Nanobody design against a fungal EthD domain-containing protein

The site on this target, an EthD domain-containing protein from leotiomyceta, posed a mixed chemical problem. A helical stretch set acidic side chains among glycines, which offer a partner only backbone. Beside it lay a polar loop and a group of phenylalanines, so a binder faced charge, hydrogen-bonding groups and hydrocarbon surface in close quarters.

Target sequence: MTYTVTVLYPNEVEAKYNYEYYLSHHMPLVDKHWKKYNLQGWNVLKFGPGPTEDRIPYSFGCTLFFEDERAVKRAFEGPEAGDVLGDIENFSNKQPSFLFGEQIGTGGSVGGD

Starting nanobody: QVKLEESGGGLVQAGRSLRLSCAASEHISNGYKLGWFRQAPGKERESVAVIQVALDIASYADSVKGRFTISRDNAKKTLYLQMNSLKPEDTAVYYCAAYFLSRPGEPSWGQGTQVTVSS

Modelled complex:
Amino acid sequence: MTYTVTVLYPNEVEAKYNYEYYLSHHMPLVDKHWKKYNLQGWNVLKFGPGPTEDRIPYSFGCTLFFEDERAVKRAFEGPEAGDVLGDIENFSNKQPSFLFGEQIGTGGSVGGD
Amino acid sequence: QVKLEESGGGLVQAGRSLRLSCAASEHISNGYKLGWFRQAPGKERESVAVIQVALDIASYADSVKGRFTISRDNAKKTLYLQMNSLKPEDTAVYYCAAYFLSRPGEPSWGQGTQVTVSS
Repeated sequence: MTYTVTVLYPNEVEAKYNYEYYLSHHMPLVDKHWKKYNLQGWNVLKFGPGPTEDRIPYSFGCTLFFEDERAVKRAFEGPEAGDVLGDIENFSNKQPSFLFGEQIGTGGSVGGD
Repeated sequence: QVKLEESGGGLVQAGRSLRLSCAASEHISNGYKLGWFRQAPGKERESVAVIQVALDIASYADSVKGRFTISRDNAKKTLYLQMNSLKPEDTAVYYCAAYFLSRPGEPSWGQGTQVTVSS
């Protein structure tokens, strides 16, 4: 069962994020190091106020799609994790939140084969 | 190289509580694991509690689960070990450690702080 890791960076006045580094360096580093642990895909979202213009708790983040929960465990416990996680300070002055979870449903044609 | 300094050890009666602190000389990167280890006389050093900095998720030795709590204060660059319901078996020198996950380099160790639990 597909297992996901969602990484969210807080929306705070002191936060400083380098989105170019994140997309051009960090995410390729994650892909390079964790492909062997069956990282199957990822996306990156930049959050905005939406139609209600409400306060948003997170500025941006990614979702990593792994084959299963064991794949996530191997990646985060593997020898590459220090380099992947240590790279965060090169694009963020804030610690992200990590959400781990099984994909329990999908719908529509998005990402269909 | 980060320097670590433990404090808060001492002599305490069984059933009581003690809080250890570990001050780091500099900010600890998200690529690190932090932990408390202990060594009783004549025994090998053993892991007590470990936290991965980025995930902020702790794990504990079975012998201390439910009694000990590891935590951090990033602003103060300090790692804590709250030790409740202390037993004489908890008597040991307690060490703070930091190590980088990607490199099998040597951990940075503190000097140790003695905890002695009397009956």

All structures and outcomes here were computed, so better and worse describe predictions and not measured affinities. Numbering is sequential along each chain and follows no antibody scheme.

In the starting model, the binder's CDR1 reached target E89, its CDR2 met Q95, L85 and the phenylalanines, and its CDR3 lay against P79, A81 and G82. Each candidate was made from the running best, initially this design, and compared with it.

The first candidate carried N30I in CDR1, where the asparagine had grazed target L85, G86, I88, E89 and Q95. With N30I, predicted binding weakened sharply. The variant could not be placed reliably on the target. Isoleucine branches close to the backbone and has no polar side-chain group, and either feature may have been unsuitable next to E89 and Q95.

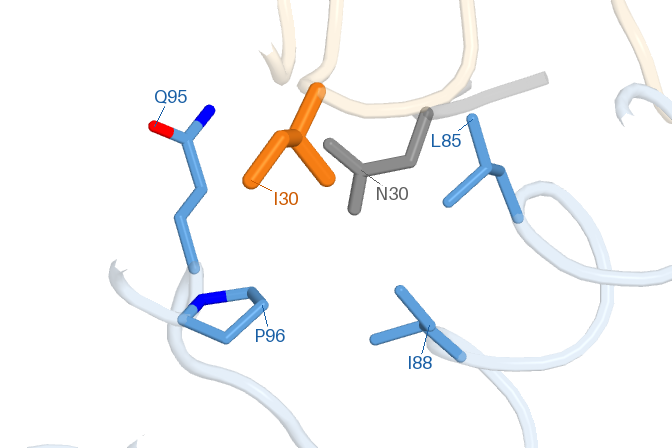
N30I is shown with the old side chain in gray, the new one in orange, and target L85, I88, Q95 and P96 in blue. The close-ups each come from a single predicted structure, whose polar contacts are dashed; a bond that most other predictions lack is treated as absent in the text.

V53R changed a CDR2 valine that made a backbone hydrogen bond to target Q95. In the V53R variant, the binder's modelled hold on the target was far weaker, and no dependable bound arrangement emerged. Arginine could in principle make the same backbone bond, so its length or charge probably disturbed the seating of the loop.

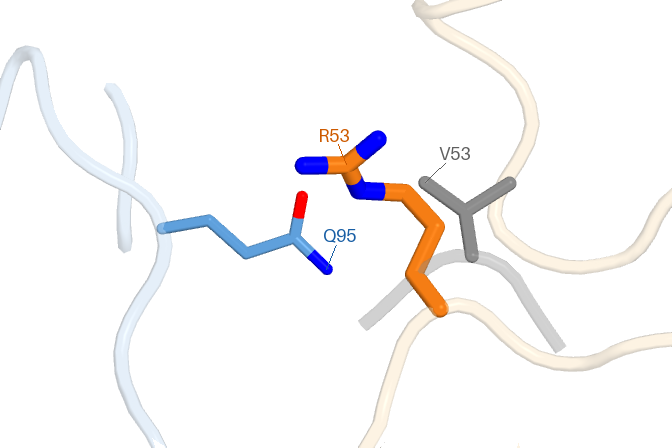
V53R is overlaid on the earlier design's pose beside target Q95.

S102A removed the hydroxyl from a CDR3 serine that hydrogen-bonded to the backbone of target P79 and G82. The binder bearing S102A was predicted to stick far worse than the running best, and its position became uncertain. So large a loss from so small a change suggested that the hydroxyl anchored CDR3 to the exposed backbone at the start of the helix.

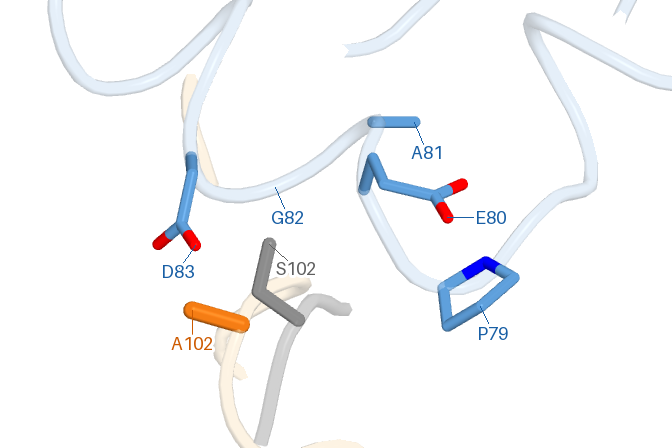
S102A is overlaid on the earlier pose near target P79 through D83.

L34M+L55S+F100D+R103Y altered all three binder loops. L55 had rested against target F76, F98 and F100, and the binder's own F100 against target G82, while L34 and R103 had no consistent contact. The predicted binding outlook was strongly negative, with no credible complex to inspect. Putting a small polar serine against aromatic rings was a plausible cause, though the four mutations could not be separated. The starting design remained the running best.

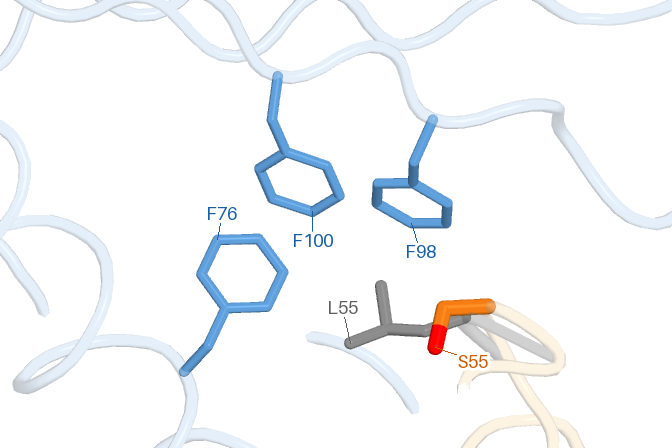
L55S is overlaid on the earlier pose with target F76, F98 and F100.

The next candidate was N30W+Q52N+D56E+F100H. Binder N30 had made only glancing contacts, Q52 had brushed target L85, D56 had no regular partner, and F100 had lain against target G82. This variant showed improved predicted binding and became the running best, with all four mutations carried forward.

The new W30 packed against target I88, E89, K94 and Q95, with a backbone hydrogen bond to E89 and a hydrogen bond to Q95. Binder E56, a carbon longer than aspartate, now reached Q95, while N52 and H100 kept their predecessors' contacts. Fuller coverage around Q95 probably helped, as tryptophan offers both a broad face and a ring NH, but no single mutation could be credited.

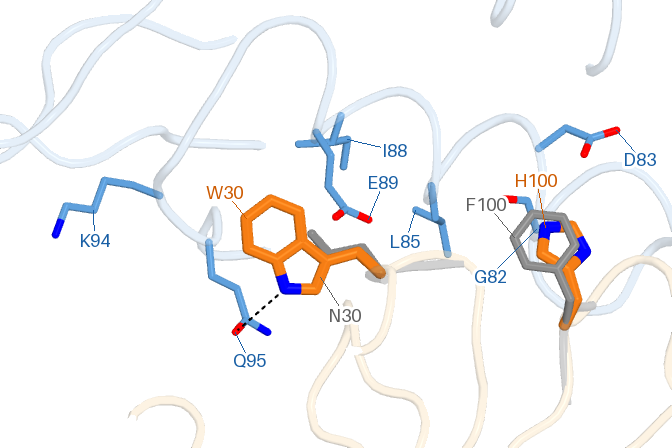
N30W and F100H are shown with target G82, I88, E89, K94 and Q95.

W30H put a smaller ring in place of the tryptophan that spanned target I88, E89, K94 and Q95. The computed binding verdict was about steady, and the running best kept W30. Histidine packed only against I88, but retained the backbone bond to E89 and the bond to Q95, and added a hydrogen bond to E89. Polar contact may have offset the lost packing. Asparagine, tryptophan and histidine all have a flat group that can donate a hydrogen bond, which isoleucine lacks, and this may have mattered more than size.

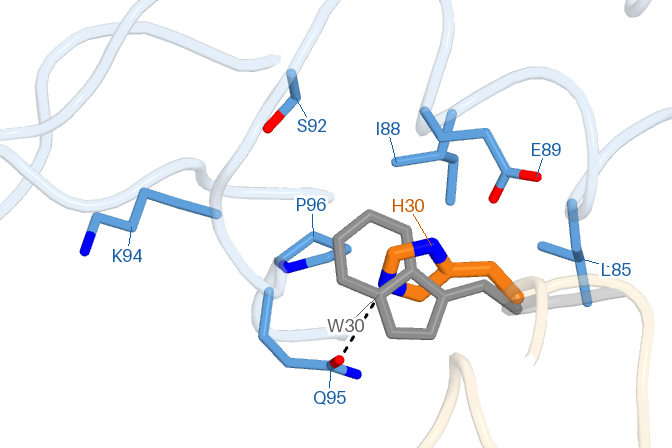
W30H is shown among target I88, E89, S92, K94 and Q95.

S29Y+W30L+G31W+L101S replaced that same tryptophan along with binder S29, which hydrogen-bonded to target E89, G31, which skimmed G82, L85 and G86, and L101, which leaned on A81 and G82. With these mutations, predicted binding fell steeply, and the model settled on no trustworthy placement. Lost hydrogen bonds, crowding at position 31 and lost packing at position 101 were all possible contributors.

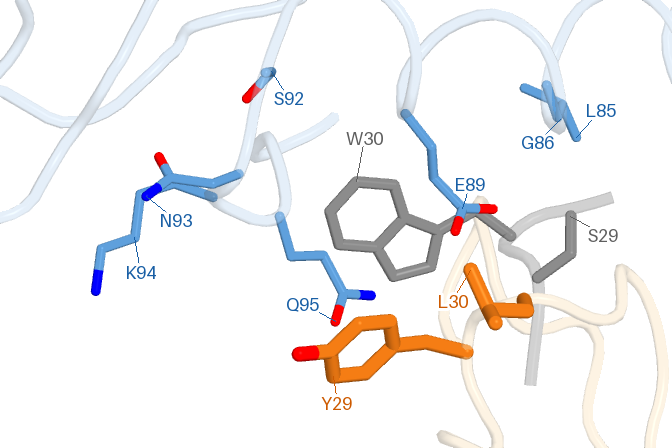
W30L and S29Y are overlaid on the earlier pose near target L85, E89, K94 and Q95.

S102K returned to the CDR3 serine, which in the running best bonded to the backbone of target P79, G82 and D83. In this variant, the binder's expected hold was much weaker, and its contacts could not be read reliably. Lysine might seem suited to the nearby target E80 and D83, but it was probably too long to replace serine's close backbone bonds. Together with S102A, this pointed to a need for a short hydrogen-bonding side chain.

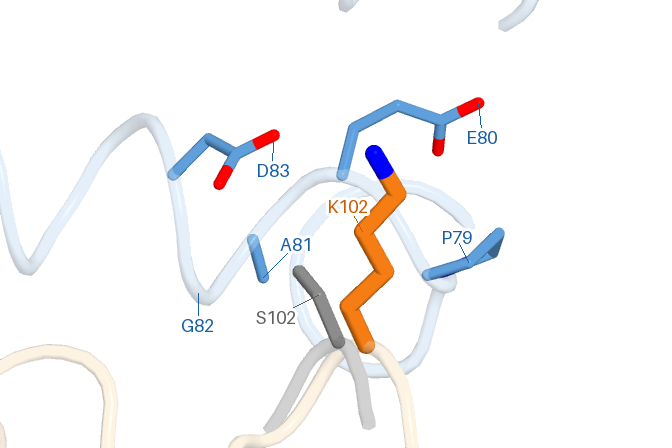
S102K is shown beside target P79, E80, A81, G82 and D83.

L34M was then tried alone, at a CDR1 position with no consistent target contact. The binder bearing L34M was predicted to stick better than the running best, and took its place. Methionine made no lasting contact either, so the contacts did not explain the gain, although altered packing within the nanobody was possible. The result also suggested that the earlier loss with L34M+L55S+F100D+R103Y had come from among the other three mutations.

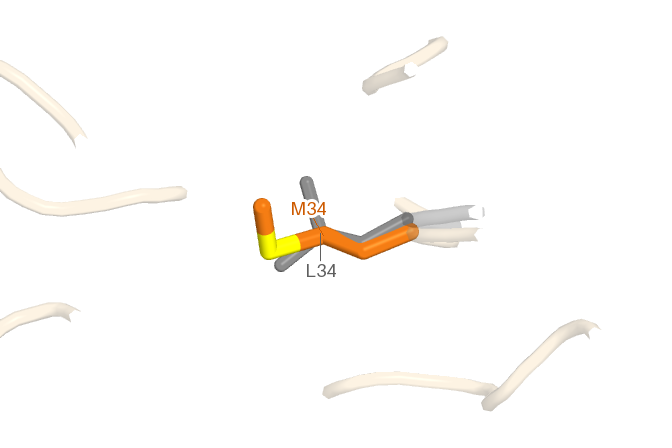
L34M is shown with no target residue close enough to be drawn.

Y99I replaced a CDR3 tyrosine that also lacked a regular target partner. The computed binding outlook was positive, and I99 joined the running best. Isoleucine did not engage the target, and elsewhere binder N74 lost a hydrogen bond to target Q95 while binder L101 lost its packing against A81. These changes did not account for the improvement, and an effect on the shape of CDR3 remained a conjecture.

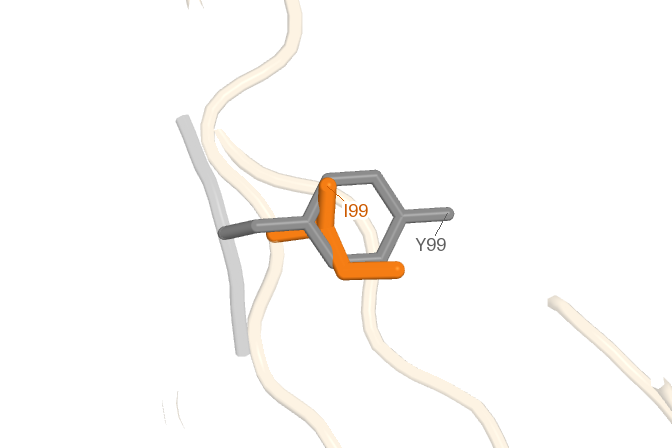
Y99I is shown without target residues, none being within drawing range.

In S29N+G31D+A54P+L101M, binder S29 had bonded to target E89, and G31 had lightly touched G82, L85, G86 and E89. Binder A54 had packed against L85 with a backbone hydrogen bond to Q95, and L101 had covered G82. The variant showed greatly reduced predicted binding and yielded no convincing complex. Proline lacks a backbone NH and restricts loop shape, and aspartate would bring negative charge near E89. Either could have hurt, but neither was tested alone.

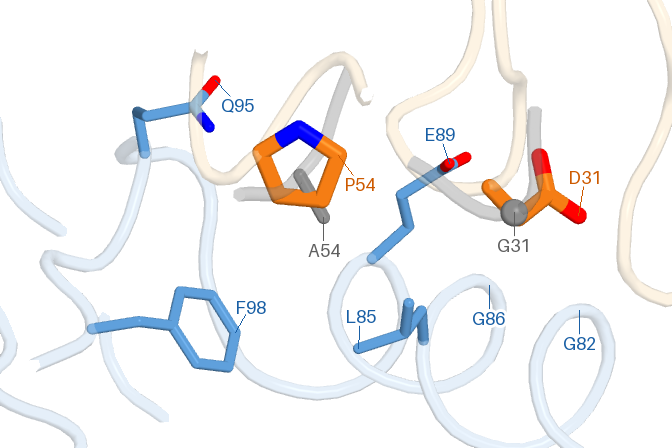
A54P and G31D are overlaid on the earlier pose with target G82, L85, E89, Q95 and F98.

L101F enlarged the binder leucine that sat against target G82. The verdict on predicted binding was that it worsened greatly. Phenylalanine packed against both A81 and G82, and hydrogen bonds appeared from binder H27 to target E89, E56 to Q95 and S102 to D83. However, binder W30 lost its bond to Q95, and S102 its bond to the backbone of G82. The ring may have nudged the binder away from interactions worth more than those it gained.

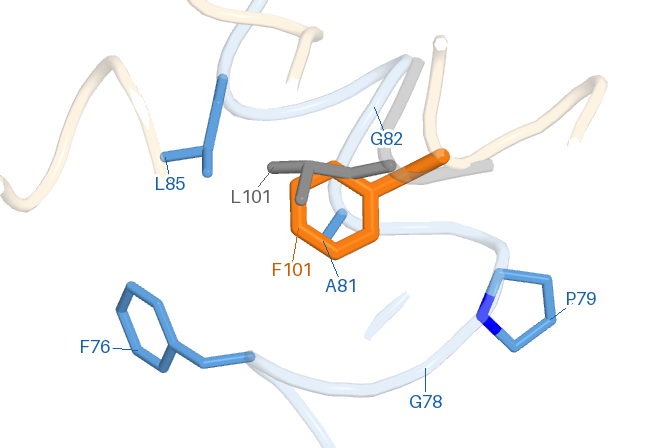
L101F is shown near target F76, P79, A81, G82 and L85.

G31M added a side chain where the binder's glycine had skimmed target G82, L85, G86 and E89. With G31M, modelled binding weakened severely. The nanobody adopted a different pose, in which methionine had no stable target contact. Glycine had probably allowed CDR1 to approach the helix more closely than a large side chain could.

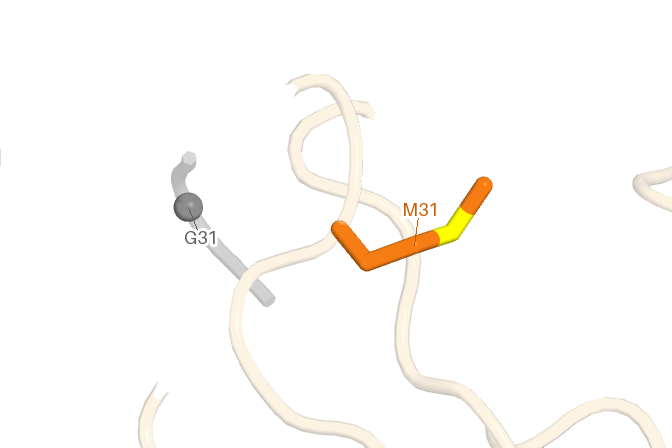
G31M is shown with the earlier binder laid onto the candidate's pose and no target residue near enough to draw.

L101G removed the binder side chain that covered target G82. In the L101G variant, the predicted hold on the target was far weaker. Glycine only brushed P79 and G82. Binder H27 gained a hydrogen bond to target E89, and E56 and N74 gained bonds to Q95, but W30 again lost its own bond to Q95. Since both phenylalanine and glycine fared poorly, leucine appeared to act as a fitted spacer whose effect extended to CDR1.

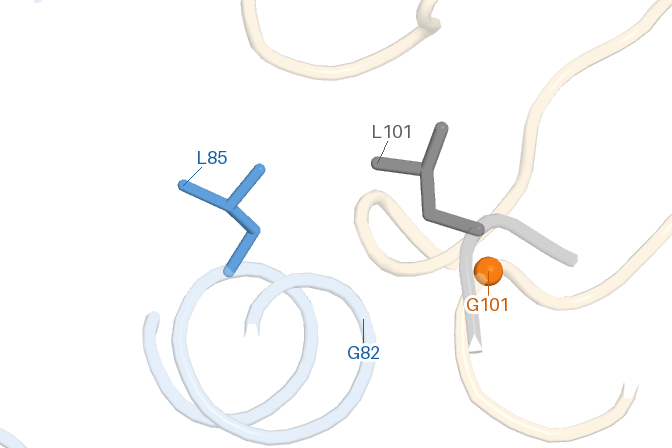
L101G is shown with target G82 and L85.

S29H+E56Q+L101Q+S102R changed binder residues that had contacted, respectively, target E89, Q95, G82 and the backbone of P79, G82 and D83. The binder bearing these mutations was expected to stick far worse than the running best, and no reliable binding geometry was found. The loss was consistent with the earlier single mutations at positions 101 and 102, and so said little about S29H or E56Q.

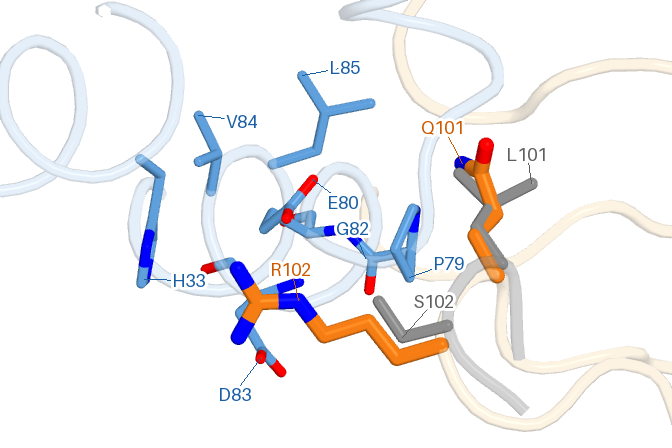
S102R and L101Q are overlaid on the earlier pose near target H33, P79, E80, G82, D83 and L85.

L55D put a carboxylate in place of the CDR2 leucine nestled against target F76, F98 and F100. The L55D variant showed much reduced binding in the prediction and could not be positioned with confidence. Aspartate is costly to strip of water, and phenylalanine rings offer little in return, so the result suggested that this patch needed a hydrophobic partner.

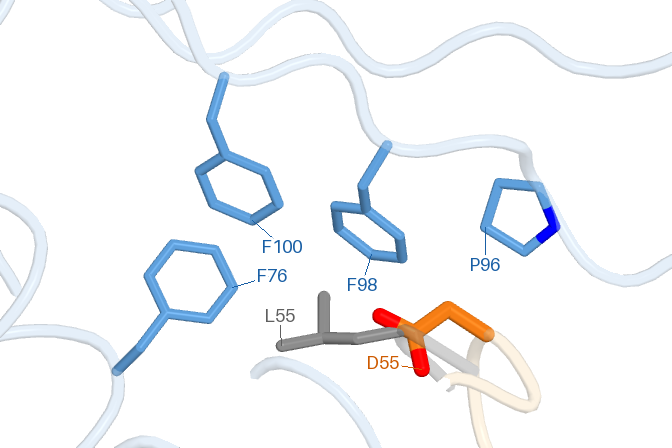
L55D is shown with target F76, P96, F98 and F100.

The best design overall carried N30W+L34M+Q52N+D56E+Y99I+F100H. Its predicted binding was far better than that of the start, although the modelled interface was only moderately confident.

Final nanobody: QVKLEESGGGLVQAGRSLRLSCAASEHISWGYKMGWFRQAPGKERESVAVINVALEIASYADSVKGRFTISRDNAKKTLYLQMNSLKPEDTAVYYCAAIHLSRPGEPSWGQGTQVTVSS

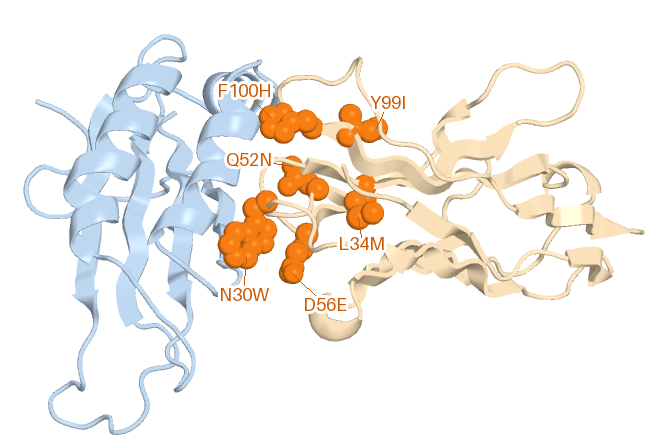
The final complex is shown with the target in pale blue, the binder in pale orange, and side chains that differ from the start as orange spheres.

The predictions favored a binder with three anchors. Hydrophobic L55 covered target F76, F98 and F100, and the short hydroxyl side chain of S102 bonded to the target backbone at P79, G82 and D83. At binder position 30, a hydrogen-bonding ring, tryptophan or histidine, engaged target I88, E89 and Q95. Close fit along the helix favored glycine at binder position 31 and leucine at 101. The interface also retained binder S29 bonded to target E89, the V53 and A54 backbone bonds to Q95, E56 against Q95 and H100 against G82, though of these only position 53 was varied alone. Binder M34 and I99 were each favored without steady target contact.

The predictions argued against aspartate at binder position 55, arginine at 53, isoleucine at 30, bulk at 31, a much larger or smaller residue at 101, and loss of the serine at 102. Extra hydrogen bonds elsewhere did not rescue candidates in which the anchoring contacts had been disturbed.